The target is the SRPBCC domain-containing protein of Galbibacter orientalis.

Target sequence: MESIEHINYIKAPKARVYKTLTSEEGLGQVWTKKLKVKPEVGFINEFDFDEGYITKFKIIELVENNKIVWECTASDKEWIGTKVSFELTEKNNTTTLRLKHYNWKKRTEFYGWCNYNWAMFLLRLKTYCEN

Starting nanobody, numbered sequentially along the chain: QVQLVESVGGLVQPGDSLRLSCAASGPNADLDLMAWFRQVPGKEREFVSHIDPLGITDYADSVEGRFTISRDSAKRTVYLQMNTLAPEDTAAYYCAARRPAFRRGRKASSYDSWGQGTLVTVSS

The two are predicted to dock like this:
Amino acid sequence: MESIEHINYIKAPKARVYKTLTSEEGLGQVWTKKLKVKPEVGFINEFDFDEGYITKFKIIELVENNKIVWECTASDKEWIGTKVSFELTEKNNTTTLRLKHYNWKKRTEFYGWCNYNWAMFLLRLKTYCEN
Amino acid sequence: QVQLVESVGGLVQPGDSLRLSCAASGPNADLDLMAWFRQVPGKEREFVSHIDPLGITDYADSVEGRFTISRDSAKRTVYLQMNTLAPEDTAAYYCAARRPAFRRGRKASSYDSWGQGTLVTVSS
Repeated sequence: MESIEHINYIKAPKARVYKTLTSEEGLGQVWTKKLKVKPEVGFINEFDFDEGYITKFKIIELVENNKIVWECTASDKEWIGTKVSFELTEKNNTTTLRLKHYNWKKRTEFYGWCNYNWAMFLLRLKTYCEN
Repeated sequence: QVQLVESVGGLVQPGDSLRLSCAASGPNADLDLMAWFRQVPGKEREFVSHIDPLGITDYADSVEGRFTISRDSAKRTVYLQMNTLAPEDTAAYYCAARRPAFRRGRKASSYDSWGQGTLVTVSS
């Protein structure tokens, strides 16, 4: 099983980063235009990448301001069964965000593309949260 | 929001070439997936091509091999080089942008910023 991993330093409180990653407003600004999001364990977040299907992430863990874990239940075949985790720590008004997208079966071309896109997502998240 | 302005289109003969440009401004313009769509009156906007921030491209089957999309990040400009134009290529051409989304979207509904459109006419 393979894992995509990133670290991001965001000059903002972890509560702001957490709220951005758990709300329709926040994810609508940094990820997809069409989505359905609620911060409840068991809720299935929906993201429309306009590919003819809806990408679905079940929320499997929430620790307020500290941790979010999603499990992909519908999407591109390679994503199904993978998990995304966001872990937040804060020091001196800077949040360290550790992102993992894990349980990939192989390092495919699509895996590499997602590695790049996660970095771009994190840059948009940083820009949004710091302003 | 990214703001987009297309160059002037034109009237050309079959077999001619034409180059369109699209100037982008606003926050995150360099990080967006940029695309060209076209529309014949009475029909839906049709995907032509897109290019991501890394320069990875995609083309509709009807234009592949004839059209080339490119971008100049320093000028914040996206280009569509259209070669071997045919009457079937007559349409209003639109520049569009969407935030990166882990997918190579071909549907107009996935794009959240649009230019005003520019007319390209290929006479028969």

All structures and binding effects here were computed rather than measured, and may be mistaken.

Round 1 paired R98Y with F102W in the nanobody's CDR3. Arg98 grazed target Phe49 and Glu51, while Phe102 nestled among target Trp31, Trp79, Cys114, Asn117 and Trp118. The variant underperformed in silico and gave no reliable pose. Tryptophan may have been too bulky for that aromatic pocket, though either substitution could have been responsible.

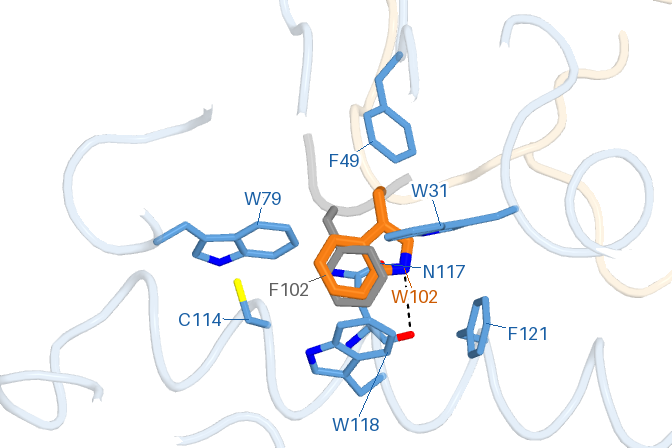
F102W near target Trp31, Trp79 and Trp118, with the old side chain gray, the new one orange and target residues blue. Here and below, any dashes link polar atoms that lie close in one sampled model; only those that persist from model to model count as bonds in the text.

Round 2 tried R103W in CDR3, where arginine lay against target Phe49, Glu51 and Trp79 and hydrogen-bonded to Tyr53 and Ser75. Predicted binding was about the same, so the parent sequence stayed. The tryptophan packed against target Phe49, Tyr53, Asp76, Trp79 and Phe110, and added packing may have offset the lost hydrogen bonds.

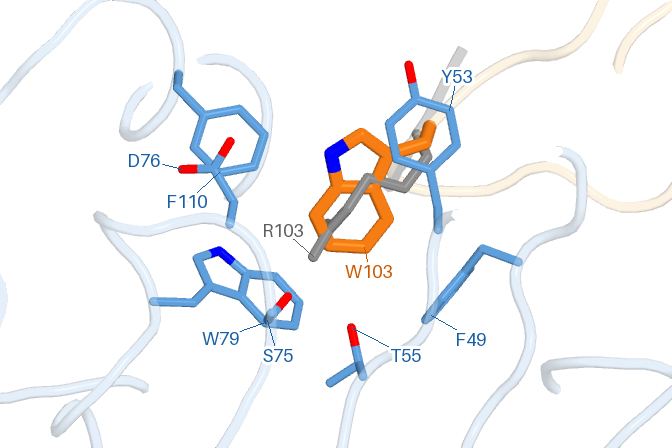
R103W with target Phe49, Tyr53, Trp79 and Phe110.

In round 3, R104T replaced a CDR3 arginine that only brushed target Glu51. It was predicted to bind worse, with no dependable pose. So faint a contact explained little, although attraction to the nearby acidic residues may have mattered.

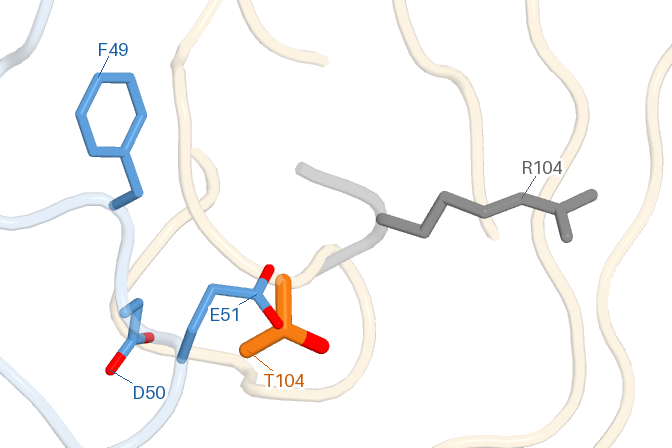
R104T, overlaid on the parent's pose, with target Phe49, Asp50 and Glu51.

Round 4 introduced S110R at a CDR3 serine resting on target Asp50. This underperformed in silico, and its placement was uncertain. Despite the complementary charge, arginine may have been too long for the space.

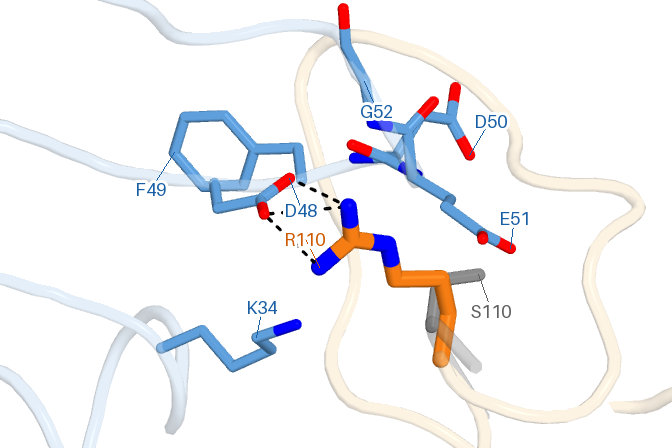
S110R with target Asp48, Asp50 and Glu51.

R103Q, in round 5, changed the arginine that hydrogen-bonded to target Tyr53 and Ser75. Predicted binding worsened, and no convincing pose emerged. Glutamine perhaps offered neither arginine's reach nor a hydrophobic surface for the surrounding aromatic rings.

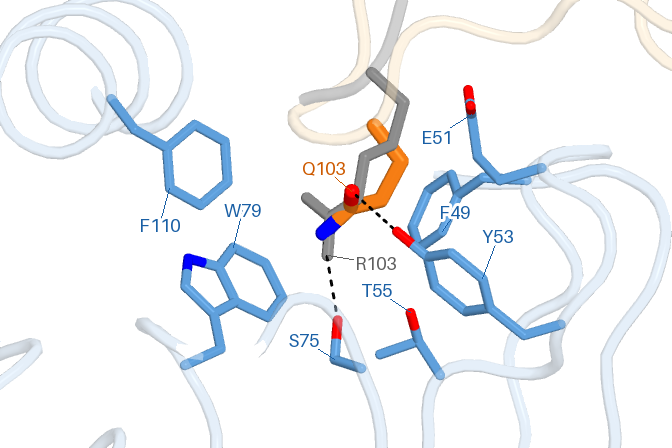
R103Q with target Phe49, Tyr53 and Ser75.

Round 6 tested F102L alone, at the phenylalanine enclosed by target Trp31, Trp79 and Trp118. The variant was predicted to bind worse and could not be placed reliably. Leucine is hydrophobic too, so the pocket probably favored the size and flat face of a phenyl ring.

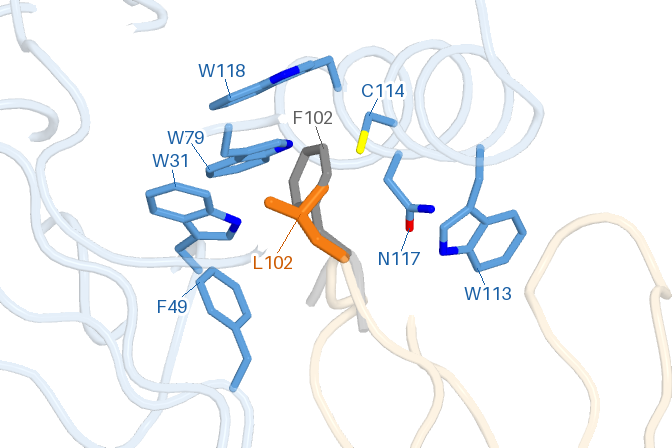
F102L with target Trp31, Trp79 and Trp118.

Round 7 combined L31V in CDR1 with D112N in CDR3. Leu31 packed against target Met120 and Leu123, and Asp112 lightly touched target Lys33. The pair underperformed in silico, leaving the pose unresolved. Shorter hydrophobic reach or the loss of a charge facing the lysine could each have contributed.

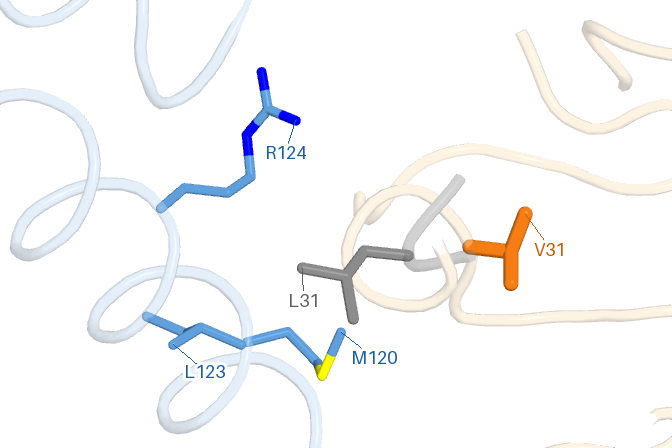
L31V with target Met120, Leu123 and Arg124.

Round 8 brought together N28R in CDR1 and L54V in CDR2, whose original residues lay against target Arg124 and Tyr116, respectively. The result was worse predicted binding, without a trustworthy pose. Two arginines may have repelled each other, or valine may have fallen short of the tyrosine.

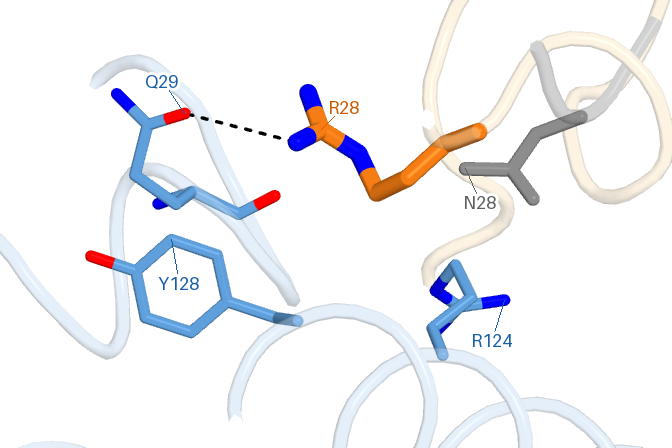
N28R with target Gln29, Arg124 and Tyr128.

In round 9, L54I and F102P altered the leucine on target Tyr116 and the phenylalanine in the aromatic pocket. This variant underperformed in silico and had no well-defined pose. Proline removes the aromatic ring and constrains the backbone, making it a plausible cause, but its effect was not isolated.

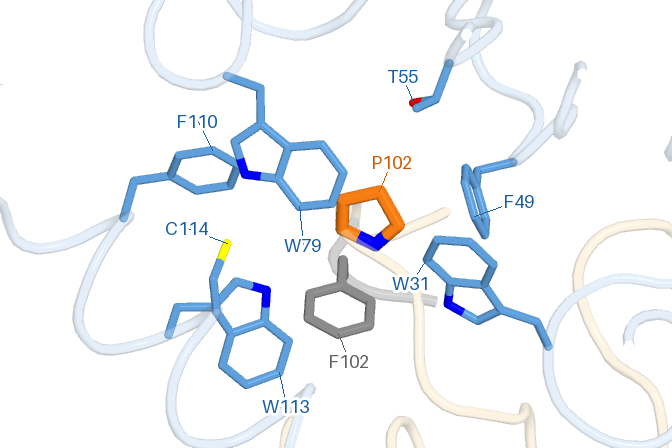
F102P with target Trp31, Phe49 and Trp79.

Round 10 made A101L in CDR3, where alanine touched only target Phe49. It outperformed the parent sequence in silico and took its place. Leucine reached target Trp31 and Thr32 as well as Phe49, apparently filling space that alanine had left empty. Its neighbors adjusted too: binder Arg99 hydrogen-bonded to the backbone of target Trp31, and binder Arg103 gained a salt bridge to target Asp76 while losing its hydrogen bond to Tyr53.

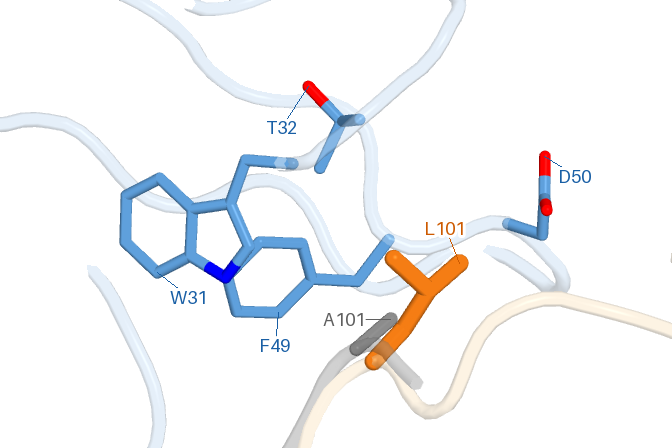
A101L with target Trp31, Thr32 and Phe49.

Round 11 tried G105S at a CDR3 glycine that now scarcely met target Glu51. Predicted binding was essentially unchanged, and the substitution was not kept. Serine found no lasting partner, which suggested it had little to offer there.

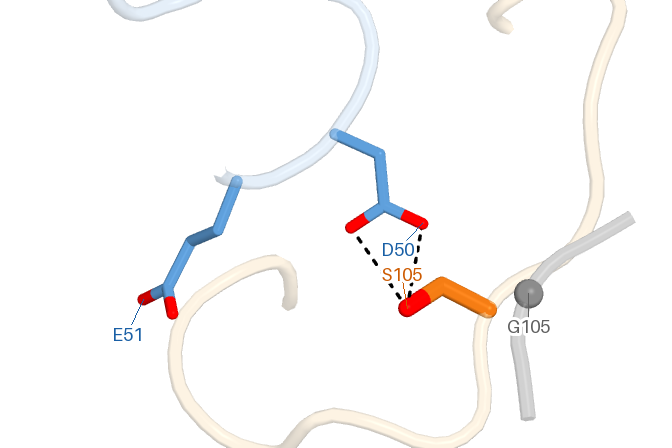
G105S with target Asp50 and Glu51.

Round 12 joined F102Y with R103G. Phe102 occupied the aromatic pocket, while Arg103 packed against target Phe49 and Tyr53 and made polar contacts with Ser75 and Asp76. The variant was predicted to bind far worse, with no credible pose. Two adjacent anchors had changed at once, so this round could not apportion the loss.

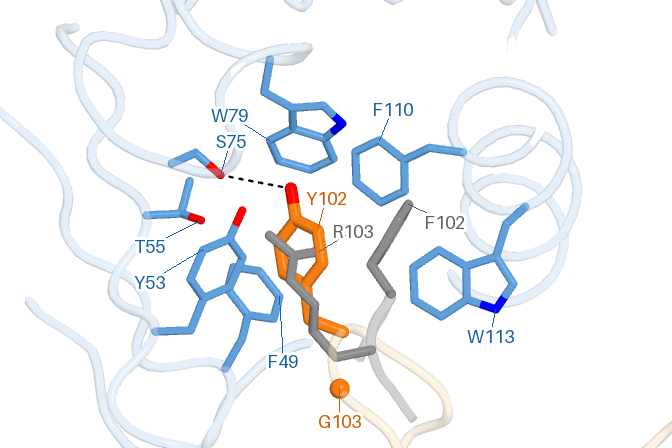
F102Y and R103G with target Phe49, Tyr53 and Trp79.

Round 13 took F102Y by itself, adding a hydroxyl to the ring held among target Trp31, Trp79 and Trp118. It underperformed in silico. Tyrosine hydrogen-bonded to target Thr55, Ser75 and Asp76 but lost contact with Trp31, Cys114 and Trp118. The hydroxyl seemingly drew the ring toward polar partners, and the new bonds did not repay the lost packing.

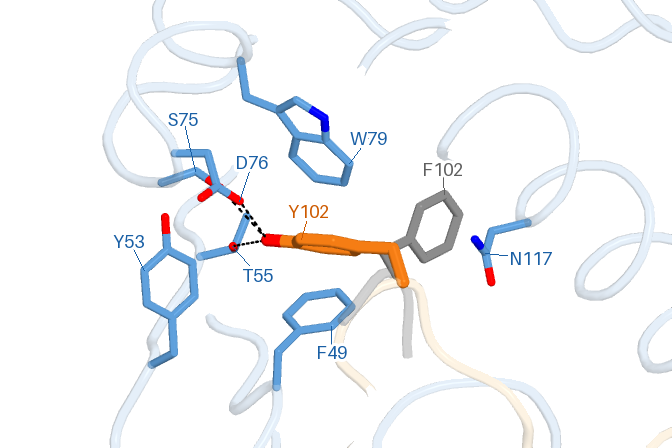
F102Y with target Thr55, Ser75, Asp76 and Trp79.

Round 14 coupled L101F with D112A. Leu101 sat against target Trp31, Thr32 and Phe49, and Asp112 by now formed a salt bridge with target Lys33. Predicted binding was much worse, and the pose was indeterminate. Phenylalanine may have overfilled the site, and alanine could not supply the salt bridge, but the two effects were not separated.

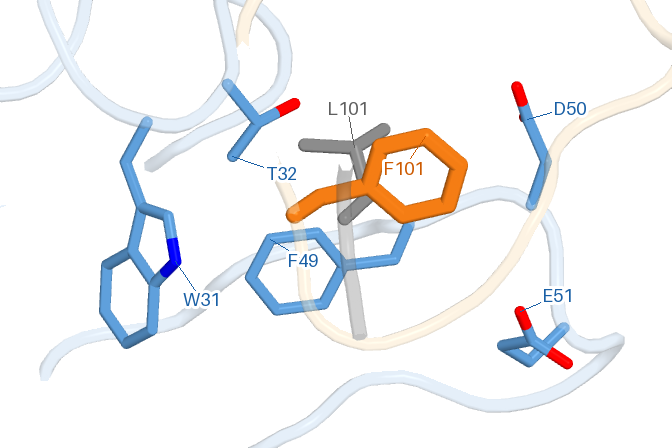
L101F with target Trp31, Thr32 and Phe49.

In round 15, R103G alone removed the side chain that met target Phe49, Tyr53, Ser75 and Asp76. The variant underperformed by a wide margin in silico and lacked a reliable pose. This substitution was therefore enough to account for a loss like that of round 12, probably by vacating the site and loosening the loop.

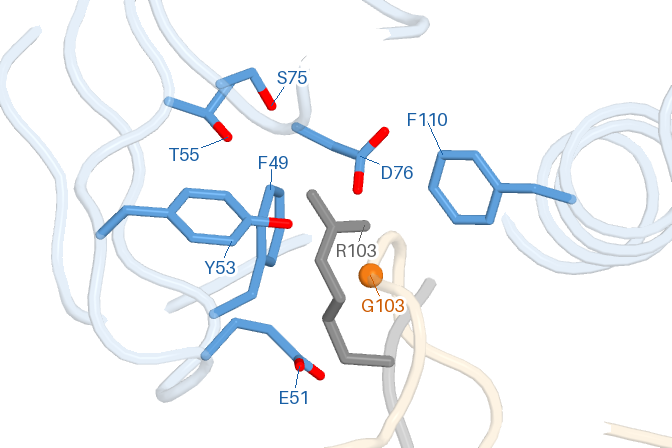
R103G with target Phe49, Tyr53, Ser75 and Asp76.

Round 16 tested R99Q in CDR3. Arg99 hydrogen-bonded to the backbone of target Gly28 and Trp31 and lay close to the like-charged target Arg124. The variant was predicted to bind worse. Glutamine still touched Arg124 but bonded to the backbone of target Gln29 instead, and the backbone of binder Phe102 lost its bond to target Asn117. Arginine's hydrogen bonds evidently counted for more than relief from charge repulsion.

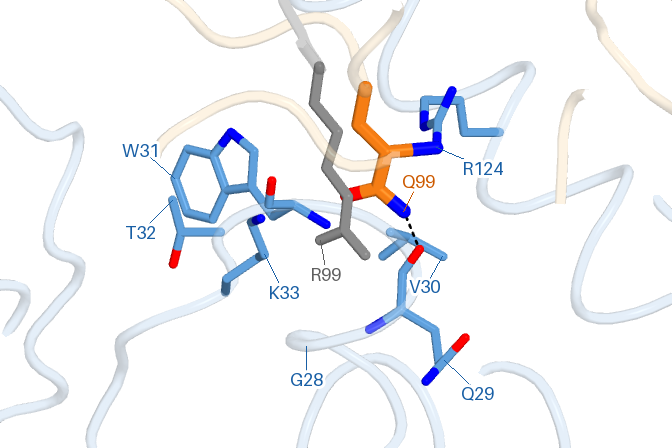
R99Q with target Gly28, Gln29, Trp31 and Arg124.

Round 17 applied R103I to the arginine that packed on target Phe49 and Tyr53 and bonded to Ser75 and Asp76. It greatly outperformed the parent sequence in silico and was carried forward. Isoleucine touched only Phe49, which hardly explained so large a gain. Elsewhere, however, binder Leu31 gained a backbone hydrogen bond to target Arg124 and contact with Thr127, and binder Asp52 bonded to target Tyr116. A compact hydrophobic residue may have let CDR1 and CDR2 settle more favorably, although CDR3 gave up some contacts.

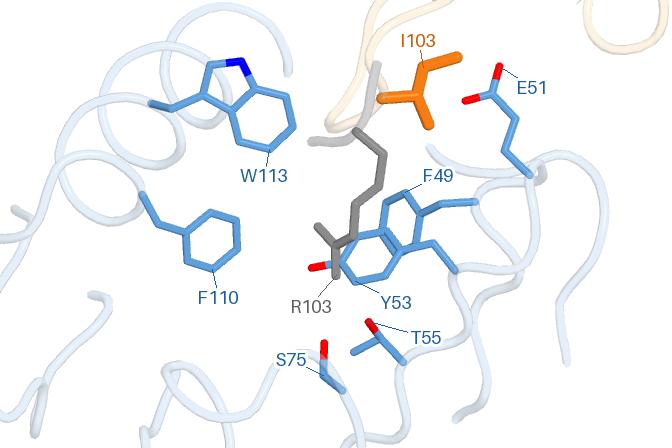
R103I with target Phe49, Tyr53 and Phe110.

Round 18 combined I103W with R106Y, both in CDR3. Ile103 rested on target Phe49, and Arg106 made only glancing contact with target Glu51. The pair was predicted to bind better and became the parent sequence. Tryptophan spread across target Phe49, Tyr53, Trp79 and Phe110, while Tyr106 hydrogen-bonded to Glu51 through its backbone. Binder Arg98 also gained a bond to the backbone of target Phe49. Broader aromatic packing may have helped, but neither substitution could be credited alone, especially as Trp103 had been neutral in the starting design.

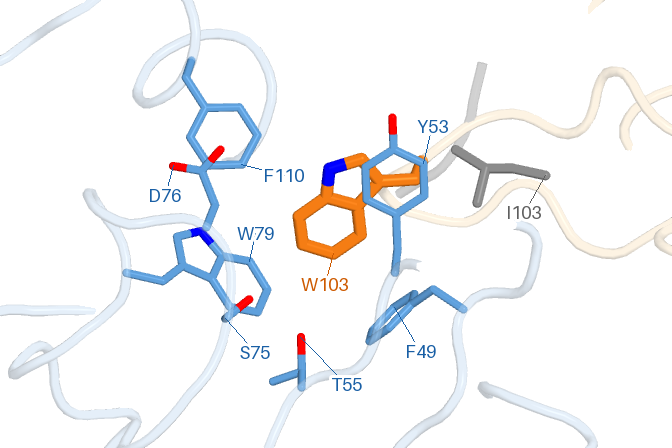
I103W with target Phe49, Tyr53, Trp79 and Phe110.

The best design overall carried A101L, R103W and R106Y. It far outperformed the starting nanobody in silico, and its interface was modelled with confidence.

Final sequence: QVQLVESVGGLVQPGDSLRLSCAASGPNADLDLMAWFRQVPGKEREFVSHIDPLGITDYADSVEGRFTISRDSAKRTVYLQMNTLAPEDTAAYYCAARRPLFWRGYKASSYDSWGQGTLVTVSS

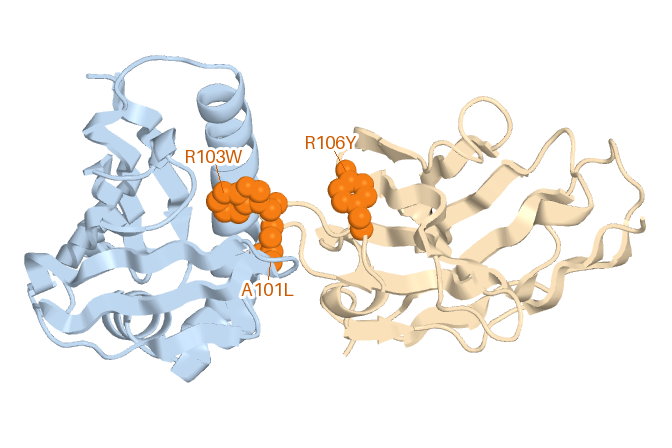
The final complex, with the target pale blue, the binder pale orange and side chains that differ from the start shown as orange spheres.

For this target, the predictions favored a hydrophobic run in CDR3: leucine at 101 against target Trp31, Thr32 and Phe49, phenylalanine at 102 in the pocket lined by Trp31, Trp79 and Trp118, and isoleucine or, alongside Tyr106, tryptophan at 103 against Phe49. Polar contacts framed this core. Binder Arg99 bonded to the target's backbone, and binder Asp32, Arg98 and Asp112 paired with target Arg124, Asp50 and Lys33, respectively. Binder Leu31, Pro53, Leu54 and Ile56 covered the helical surface from target Trp113 to Thr127, though none was varied alone.

The predictions argued against replacing the binder's Phe102, placing glycine or glutamine at 103, shortening Arg99 to glutamine or Arg104 to threonine, and putting arginine at 110. Around the aromatic core, they tended to reward well-fitted nonpolar side chains over extra hydrogen bonds.